Shaping a nanobody against ribosomal protein S18-alanine N-acetyltransferase

The target is this enzyme from Chloroflexota, or possibly one domain of it: MGDLTLRHMRGADVTSVIEIDRLSFDPSWPASSYYFEVNKSTCSHMVVLEQGEPNGLSASRWWANLRGRQATEIIGYGGLWCIQEEAHISTIAMHPDQRGHGYGELMLVAMLSRAVRLQAQYCVLEVRVSNTVAQALYEKYHFTVRGVKKKYYQNKEDAYDMRLEFNEDVAAYLHEQYDLLCVRLDFTDHYSTTPHPRLG

The starting binder is a 118-residue nanobody: QVQLVESGGGLVQAGGSLRLSCAASGSISSFRAMGWYRQAPGKERELVAAILMRTGKTYYADSVKGRFTISRDNAKNTVYLQMNSLKPEDTAVYYCAANGYSGPRNYWGQGTQVTVSS

Computed backbone of the complex, before any changes:
Amino acid sequence: MGDLTLRHMRGADVTSVIEIDRLSFDPSWPASSYYFEVNKSTCSHMVVLEQGEPNGLSASRWWANLRGRQATEIIGYGGLWCIQEEAHISTIAMHPDQRGHGYGELMLVAMLSRAVRLQAQYCVLEVRVSNTVAQALYEKYHFTVRGVKKKYYQNKEDAYDMRLEFNEDVAAYLHEQYDLLCVRLDFTDHYSTTPHPRLG
Amino acid sequence: QVQLVESGGGLVQAGGSLRLSCAASGSISSFRAMGWYRQAPGKERELVAAILMRTGKTYYADSVKGRFTISRDNAKNTVYLQMNSLKPEDTAVYYCAANGYSGPRNYWGQGTQVTVSS
Repeated sequence: MGDLTLRHMRGADVTSVIEIDRLSFDPSWPASSYYFEVNKSTCSHMVVLEQGEPNGLSASRWWANLRGRQATEIIGYGGLWCIQEEAHISTIAMHPDQRGHGYGELMLVAMLSRAVRLQAQYCVLEVRVSNTVAQALYEKYHFTVRGVKKKYYQNKEDAYDMRLEFNEDVAAYLHEQYDLLCVRLDFTDHYSTTPHPRLG
Repeated sequence: QVQLVESGGGLVQAGGSLRLSCAASGSISSFRAMGWYRQAPGKERELVAAILMRTGKTYYADSVKGRFTISRDNAKNTVYLQMNSLKPEDTAVYYCAANGYSGPRNYWGQGTQVTVSS
């Protein structure tokens, strides 16, 4: 397994991000929407999960750097919007080949931890009623269904509107789960507590 | 520069028990968490058990719940894995790992072989 890094999304990442978007969503967001979230938004805290080459490839990485090849790969991304007391998980997506490793959970915990750091009081998200895997993950993290948005998605599927109140117990739970993920996934975190390049 | 040294591996009959030890060169109370991984031939490393140093809370993979127990001795800077009711599928190299608050990555031991014969 290569080195894992969580970090703030950059404009240079957008090409890789839209490839994952197209594999994950129909319709996909245009590149201009991602550029807006990264470069212009006053509330967006976009995250990427980056994987390096496996151990023992130092010489190959050195040669790749000489040729200008990227030594790392974006394998997932997420979107967090924070406006005053409200956090909103706008998206979480993993490259399909990277499922089953807990990386979606990692990005969720990172975004929720950041929302707490930014003093959000609650977090909201929408999830397809058919997406029971994502619903189970959100319920593990104390999200509850607060309503149904009828025909919310382009295919007219309903969405559950889910909400998490940030209180002392939830913050402690997030801290425990983050600590477990640190040992379980062995990653570097340049996102959860790292100031945003534009927003601080 | 933390060093982790595993011991206690070996050959054991199915249904038997082993206790693994992981001695740290520094204070284990300063880590975020410590844990045991295993890797069987041709498989990825998997987390088997972990202990959170701040609270003492433990985690176990479903495949080992009720059979394995992680524990610590802060005075000896050592974490243990008691493995009971061992099965042939528990055969693997077992690695100790420690995650620090200021470090970006796990510290790893060199591993100890556990072989469970049927």

The site is a helical stretch of the target from His175 to Leu185 and the loop after it, Asp186 to Asp189. It mixes acidic side chains, such as Glu176 and Asp179, with hydrophobic ones, such as Leu180 and Val183. Numbering runs sequentially along each chain and follows no antibody scheme.

All structures and binding effects here are predicted by computation, not measured at the bench. Each step mutates the running best, which at first is the starting nanobody, a design with no reliable placement on the target.

1. The binder takes isoleucine in place of Arg54 in CDR2, with glycine in place of Pro104 and glutamine in place of Asn106 in CDR3. The old residues' contacts are unknown. Against the target, this form is predicted to perform worse than the running best. It cannot be placed reliably either, so contacts offer no explanation, and the starting design stays.

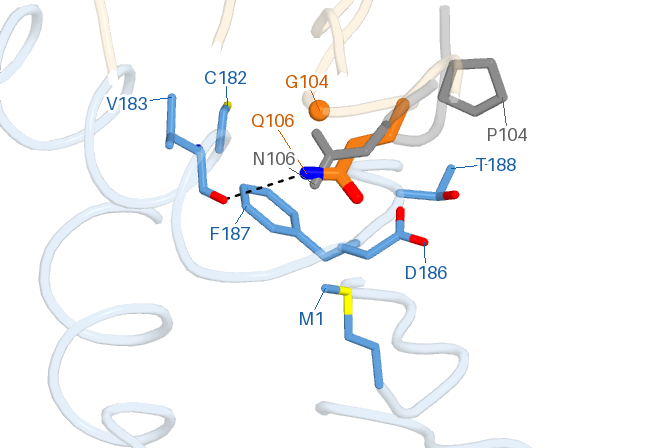
Binder Gln106 and Gly104 near target Cys182, Val183 and Asp186 to Thr188, with old side chains gray, new ones orange and target residues blue. In every panel, a dashed line is a polar contact in that particular model; a bond that most other predictions lack is treated as absent in the text.

2. Threonine in place of Pro104, made alone in the starting binder, produces tighter predicted binding and gives a new running best. The nanobody now has a defined position, in which Thr104 only grazes target Phe187. So faint a contact hardly explains the gain; threonine may instead allow CDR3 a more suitable shape.

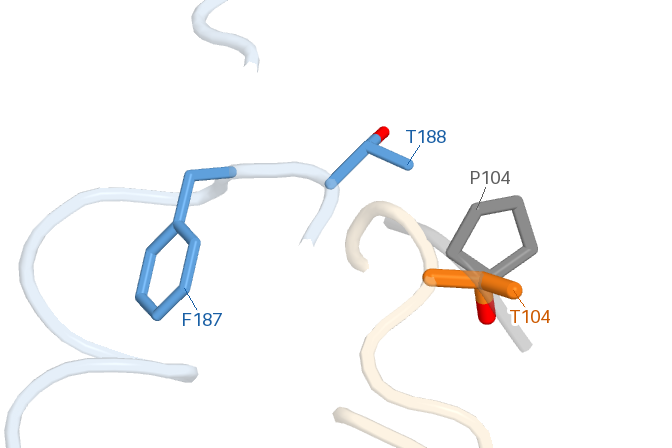
Threonine in place of binder Pro104, with target Phe187 and Thr188.

3. This step puts aspartate in place of Arg32, a CDR1 residue that lies against target Tyr178, Asp179 and Cys182 and forms a salt bridge with Asp179. Should the binder carry this mutation, its affinity is expected to fall sharply. No reliable complex emerges, plausibly because an attraction to Asp179 becomes a repulsion. Arg32 stays.

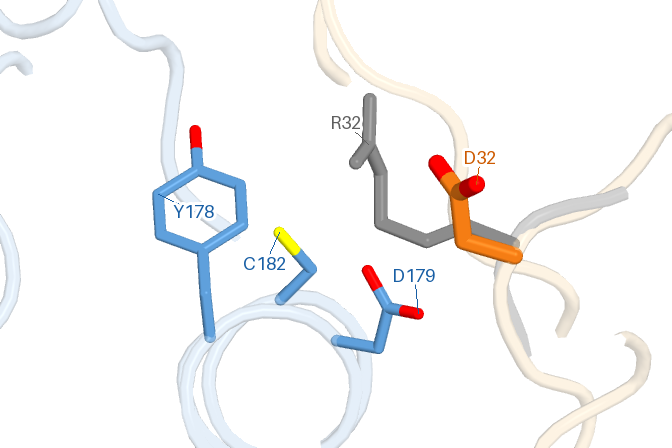
Aspartate in place of binder Arg32, overlaid on the earlier pose beside target Tyr178, Asp179 and Cys182.

4. The binder takes alanine in place of Thr55, aspartate in place of Gly56 and glycine in place of Arg105. The first two, in CDR2, have no lasting target contact. Arg105, in CDR3, rests on target Asp3, Asp186 and Phe187, forms salt bridges with both aspartates and hydrogen-bonds to the Asp186 backbone. The prediction is a binder likely tighter than the running best, and all three mutations carry forward. Ala55 now meets target Glu176, Asp56 has no steady partner, and Gly105 brushes target Asp186 to Thr188. Elsewhere, binder Asn99 gains a hydrogen bond to the target Cys182 backbone, and binder Asn106 settles against target Val183. Losing the long arginine may let CDR3 sit closer to the helix, although no single mutation can be credited.

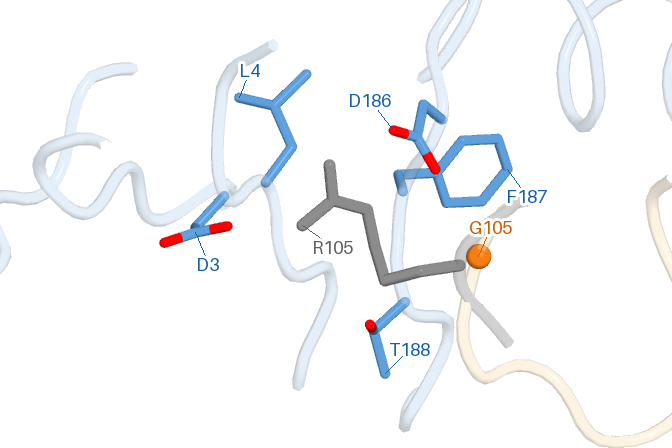
Glycine in place of binder Arg105, with target Asp3, Leu4 and Asp186 to Thr188.

5. Next comes serine in place of Thr104, which by now lightly touches target Thr188. The serine form is predicted to perform about on a par with the running best, and threonine is kept. Ser104 grazes target Phe187 and Thr188, and the tie suggests that threonine's extra methyl group adds little.

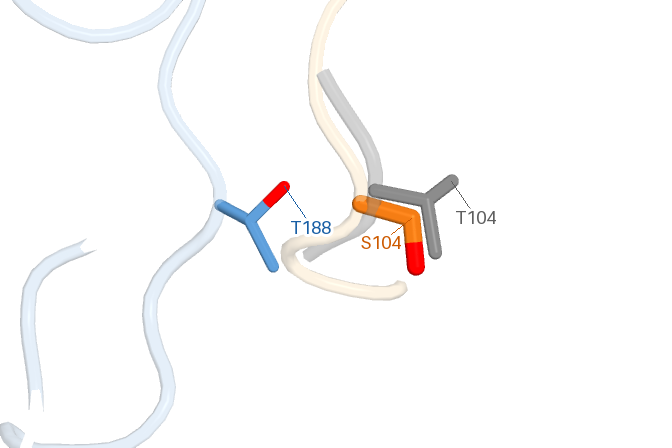
Serine in place of binder Thr104, with target Thr188.

6. This step tries glutamate in place of Arg32, still the salt-bridge partner of target Asp179. Compared with the running best, it produces far looser predicted binding and is dropped. The binder loses its defined position. As with aspartate, a negative charge seems unsuited here, and one more methylene brings no rescue.

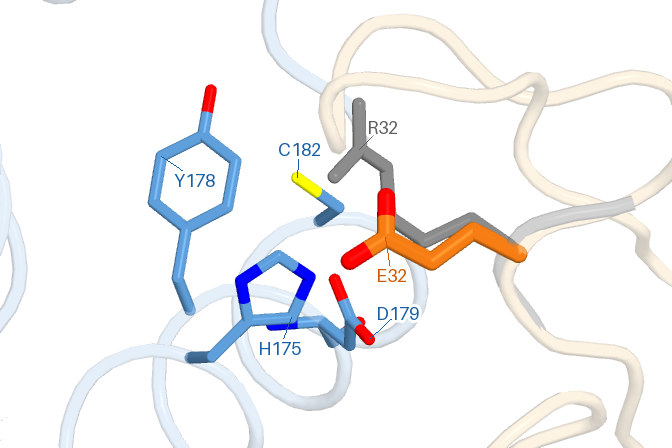
Glutamate in place of binder Arg32, overlaid on the earlier pose beside target His175, Tyr178, Asp179 and Cys182.

7. The mutations are phenylalanine in place of Leu52, alanine in place of Arg54 and serine in place of Gly103. In CDR2, Leu52 nestles against target Glu176, Asp179 and Leu180, while Arg54 skims target His175. In CDR3, Gly103 shares a backbone-to-backbone hydrogen bond with target Asp189. Should the binder carry all three, its affinity is expected to fall steeply, so none is kept. The new contacts cannot be assigned. The ring may crowd leucine's space, but the other mutations could also be responsible.

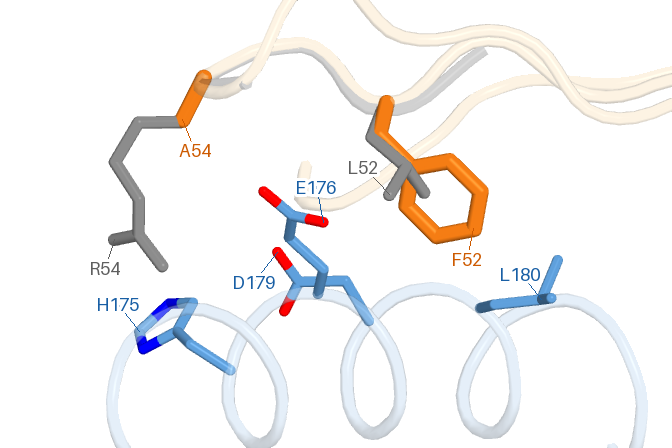
Binder Phe52 and Ala54, overlaid on the earlier pose beside target His175, Glu176, Asp179 and Leu180.

8. Glutamate in place of Arg32 returns, now with arginine in place of Asn99. Arg32 pairs with target Asp179; Asn99, in CDR3, lies against target Cys182 and Val183 and hydrogen-bonds to the Cys182 backbone. The computed verdict is a binder likely much looser than the running best, which stands. No dependable structure results. Glutamate was damaging alone, so we learn only that Arg99 does not compensate.

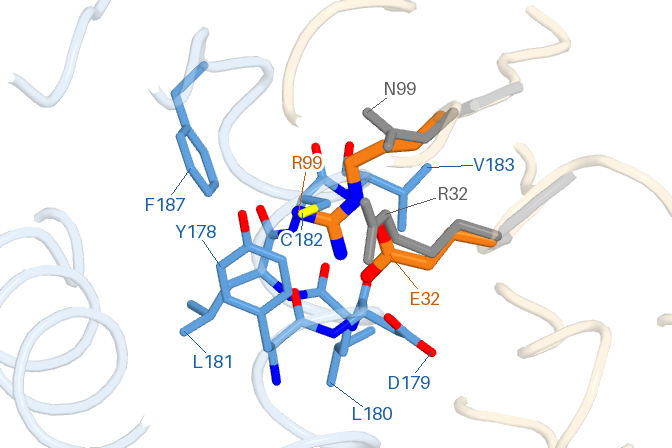
Binder Glu32 and Arg99, overlaid on the earlier pose beside target Tyr178 to Val183 and Phe187.

9. The binder takes arginine in place of Ala55, phenylalanine in place of Ala97 and isoleucine in place of Gly105. Ala55 rests on target Glu176, Ala97 just reaches target Val183, and Gly105 brushes the target loop. This form is predicted to perform far worse than the running best and is set aside. It finds no clear docking position. All three mutations enlarge small residues, so crowding is a reasonable guess.

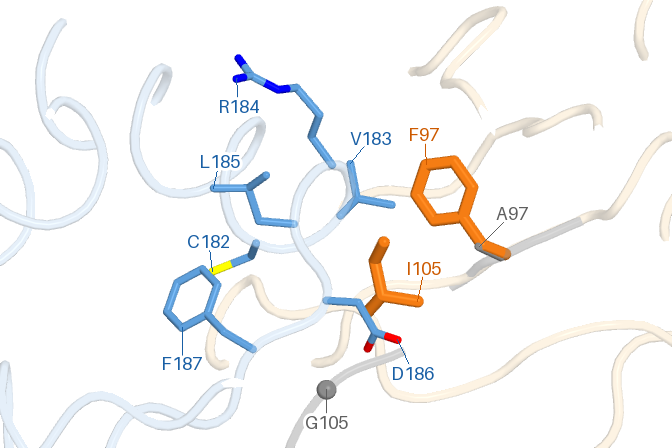
Binder Ile105 and Phe97, overlaid on the earlier pose beside target Cys182 to Phe187.

10. Here we have histidine in place of Leu52, tyrosine in place of Ala55 and aspartate in place of Asn106. Leu52 and Ala55 both contact the target helix at Glu176. Asn106 sits against target Val183 and Asp186, hydrogen-bonding to the backbone of the first and, through its own backbone, to the second. Together the mutations produce much looser predicted binding, and the running best is unchanged. With no trustworthy complex, we can only suspect bulk in CDR2 or repulsion between Asp106 and target Asp186.

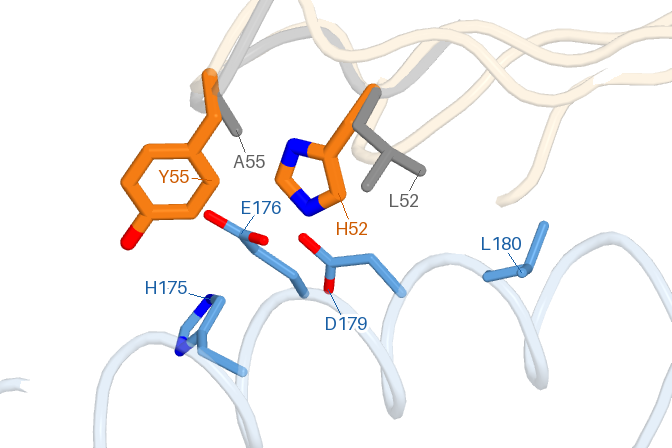
Binder His52 and Tyr55, overlaid on the earlier pose beside target His175, Glu176, Asp179 and Leu180.

11. This step puts aspartate in place of Gly103, which bonds to target Asp189, and valine in place of Asn106, which bonds to target Val183 and Asp186. Should the binder carry both, its affinity is expected to drop greatly, so neither stays. Its placement becomes uncertain. Valine's side chain cannot hydrogen-bond, and aspartate brings negative charge toward an acidic loop; either may matter.

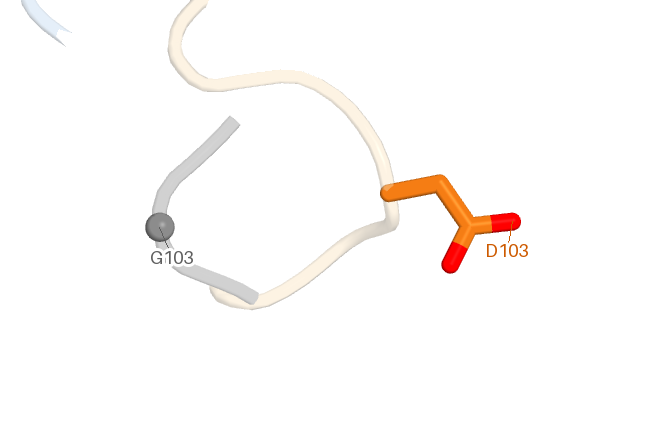
Aspartate in place of binder Gly103, overlaid on the earlier pose, with no target residue close enough to draw.

12. The binder takes serine in place of Arg54, which skims target His175, and aspartate in place of Asn99, which bonds to the target Cys182 backbone. The prediction is a binder likely far looser than the running best, and both are discarded. No convincing complex forms. Aspartate has nearly asparagine's shape but lacks its hydrogen-bond donor, and both mutations make the binder more negative, which probably suits this acidic site poorly.

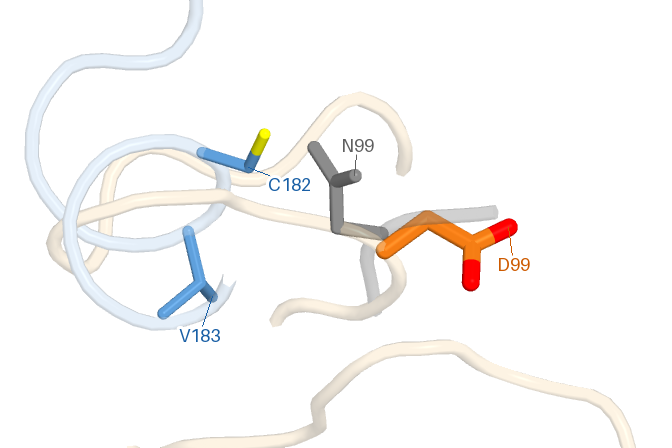
Aspartate in place of binder Asn99, overlaid on the earlier pose beside target Cys182 and Val183.

13. The only mutation is alanine in place of Gly103, the backbone partner of target Asp189. Against the target, the alanine form is predicted to perform worse than the running best, so glycine stays. The binder still docks, but the Ala103 backbone bonds to target Thr188 instead. Glycine's small size or backbone freedom may be what keeps the two loops aligned.

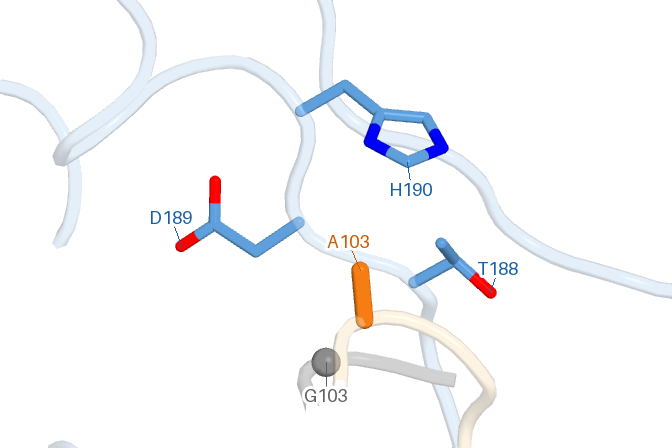
Alanine in place of binder Gly103, with target Thr188, Asp189 and His190.

14. Next come arginine in place of Leu52, which contacts target Glu176, Asp179 and Leu180, and threonine in place of Arg54, at the edge of target His175. The pair produces far looser modelled binding than the running best and is not kept. The binder cannot be positioned reliably. Nearby acids do not guarantee that arginine will help: leucine's fit may matter more, although the loss of Arg54 clouds the comparison.

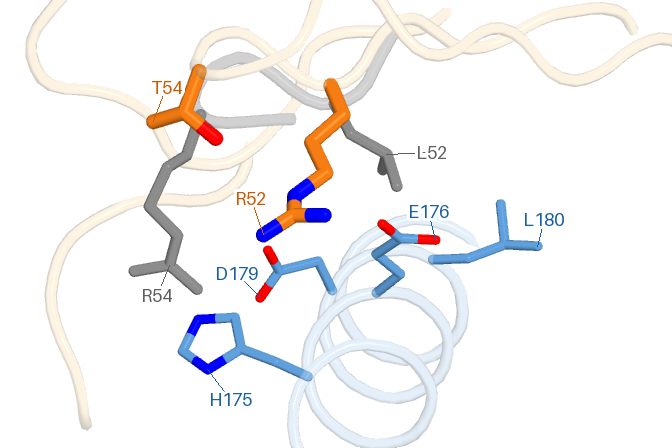
Binder Arg52 and Thr54, overlaid on the earlier pose beside target His175, Glu176, Asp179 and Leu180.

15. CDR2 takes phenylalanine in place of Met53, which has no steady target contact, and tryptophan in place of Tyr59, which leans on target Leu180. Should the binder carry both, its affinity is expected to rise, and this becomes the running best. Trp59 also leans on Leu180, Phe53 finds no steady partner, and binder Ala55 loses its contact with target Glu176. The larger ring may cover the hydrophobic leucine better, but an indirect effect of Phe53 is also possible.

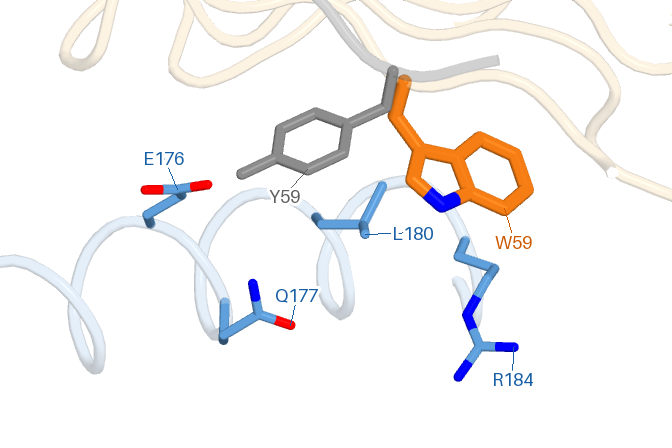
Tryptophan in place of binder Tyr59, with target Glu176, Gln177, Leu180 and Arg184.

16. The mutations are glycine in place of Arg32, tryptophan in place of Leu52 and asparagine in place of Gly105. Arg32 and Leu52 both meet the target helix around Asp179, and Gly105 now shares a backbone-to-backbone hydrogen bond with target Phe187. The computed result is a binder likely much looser than the running best, which is retained. No reliable arrangement emerges. A lost salt bridge, added bulk and a less flexible CDR3 could each contribute.

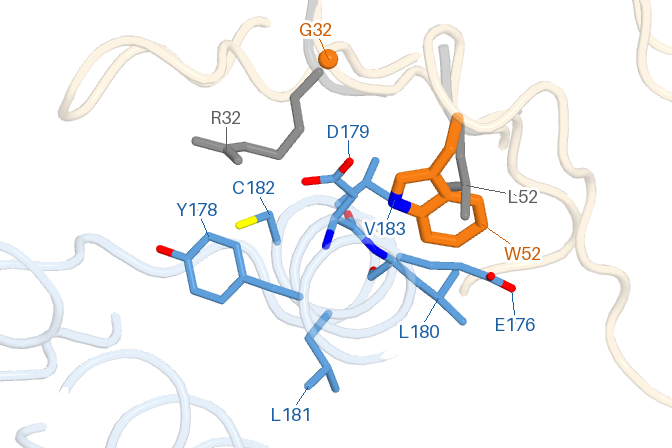
Binder Trp52 and Gly32, overlaid on the earlier pose beside target Glu176 and Tyr178 to Val183.

The overall best is the design from step 15: QVQLVESGGGLVQAGGSLRLSCAASGSISSFRAMGWYRQAPGKERELVAAILFRADKTWYADSVKGRFTISRDNAKNTVYLQMNSLKPEDTAVYYCAANGYSGTGNYWGQGTQVTVSS

It differs from the start by Phe53, Ala55, Asp56, Trp59, Thr104 and Gly105. It is predicted to bind far better than the start, with moderate confidence in the modelled interface.

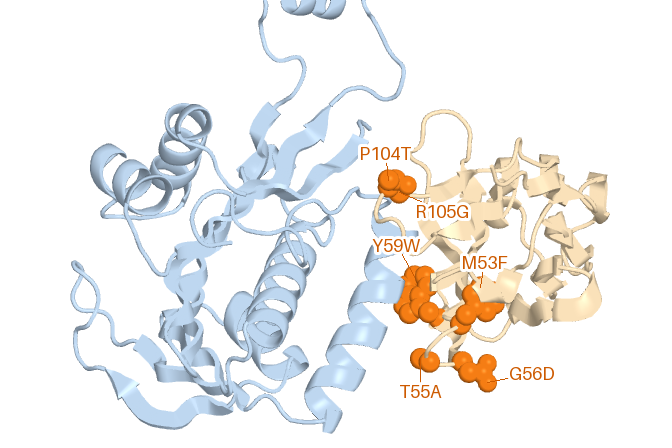
The whole final complex, with the target pale blue, the binder pale orange and side chains that differ from the start as orange spheres.

What does this target want? Along its helix, the predictions favor binder Arg32 paired with target Asp179, leucine at binder position 52, and a large aromatic at 59 over target Leu180, with tryptophan tested only alongside Phe53. Binder Lys57 adds a salt bridge to target Glu176, and Arg54 rests on target His175. The amides of binder Asn99 and Asn106 bond to the target backbone at Cys182 and Val183. In the binder's framework, untested by mutation, Tyr37 meets target Val183 and Arg184, Leu47 meets Arg184, and Trp108 meets Asp186.

Along the target loop, the predictions favor glycines at binder positions 103 and 105 for backbone pairing, with threonine or serine between them. They disfavor an acid at 32 and even alanine at 103. Less certainly, since these mutations came only in combinations, they disfavor aromatic or charged replacements for Leu52, bulky residues at 55, 97 and 105, and the loss of Arg54, Asn99 or Asn106.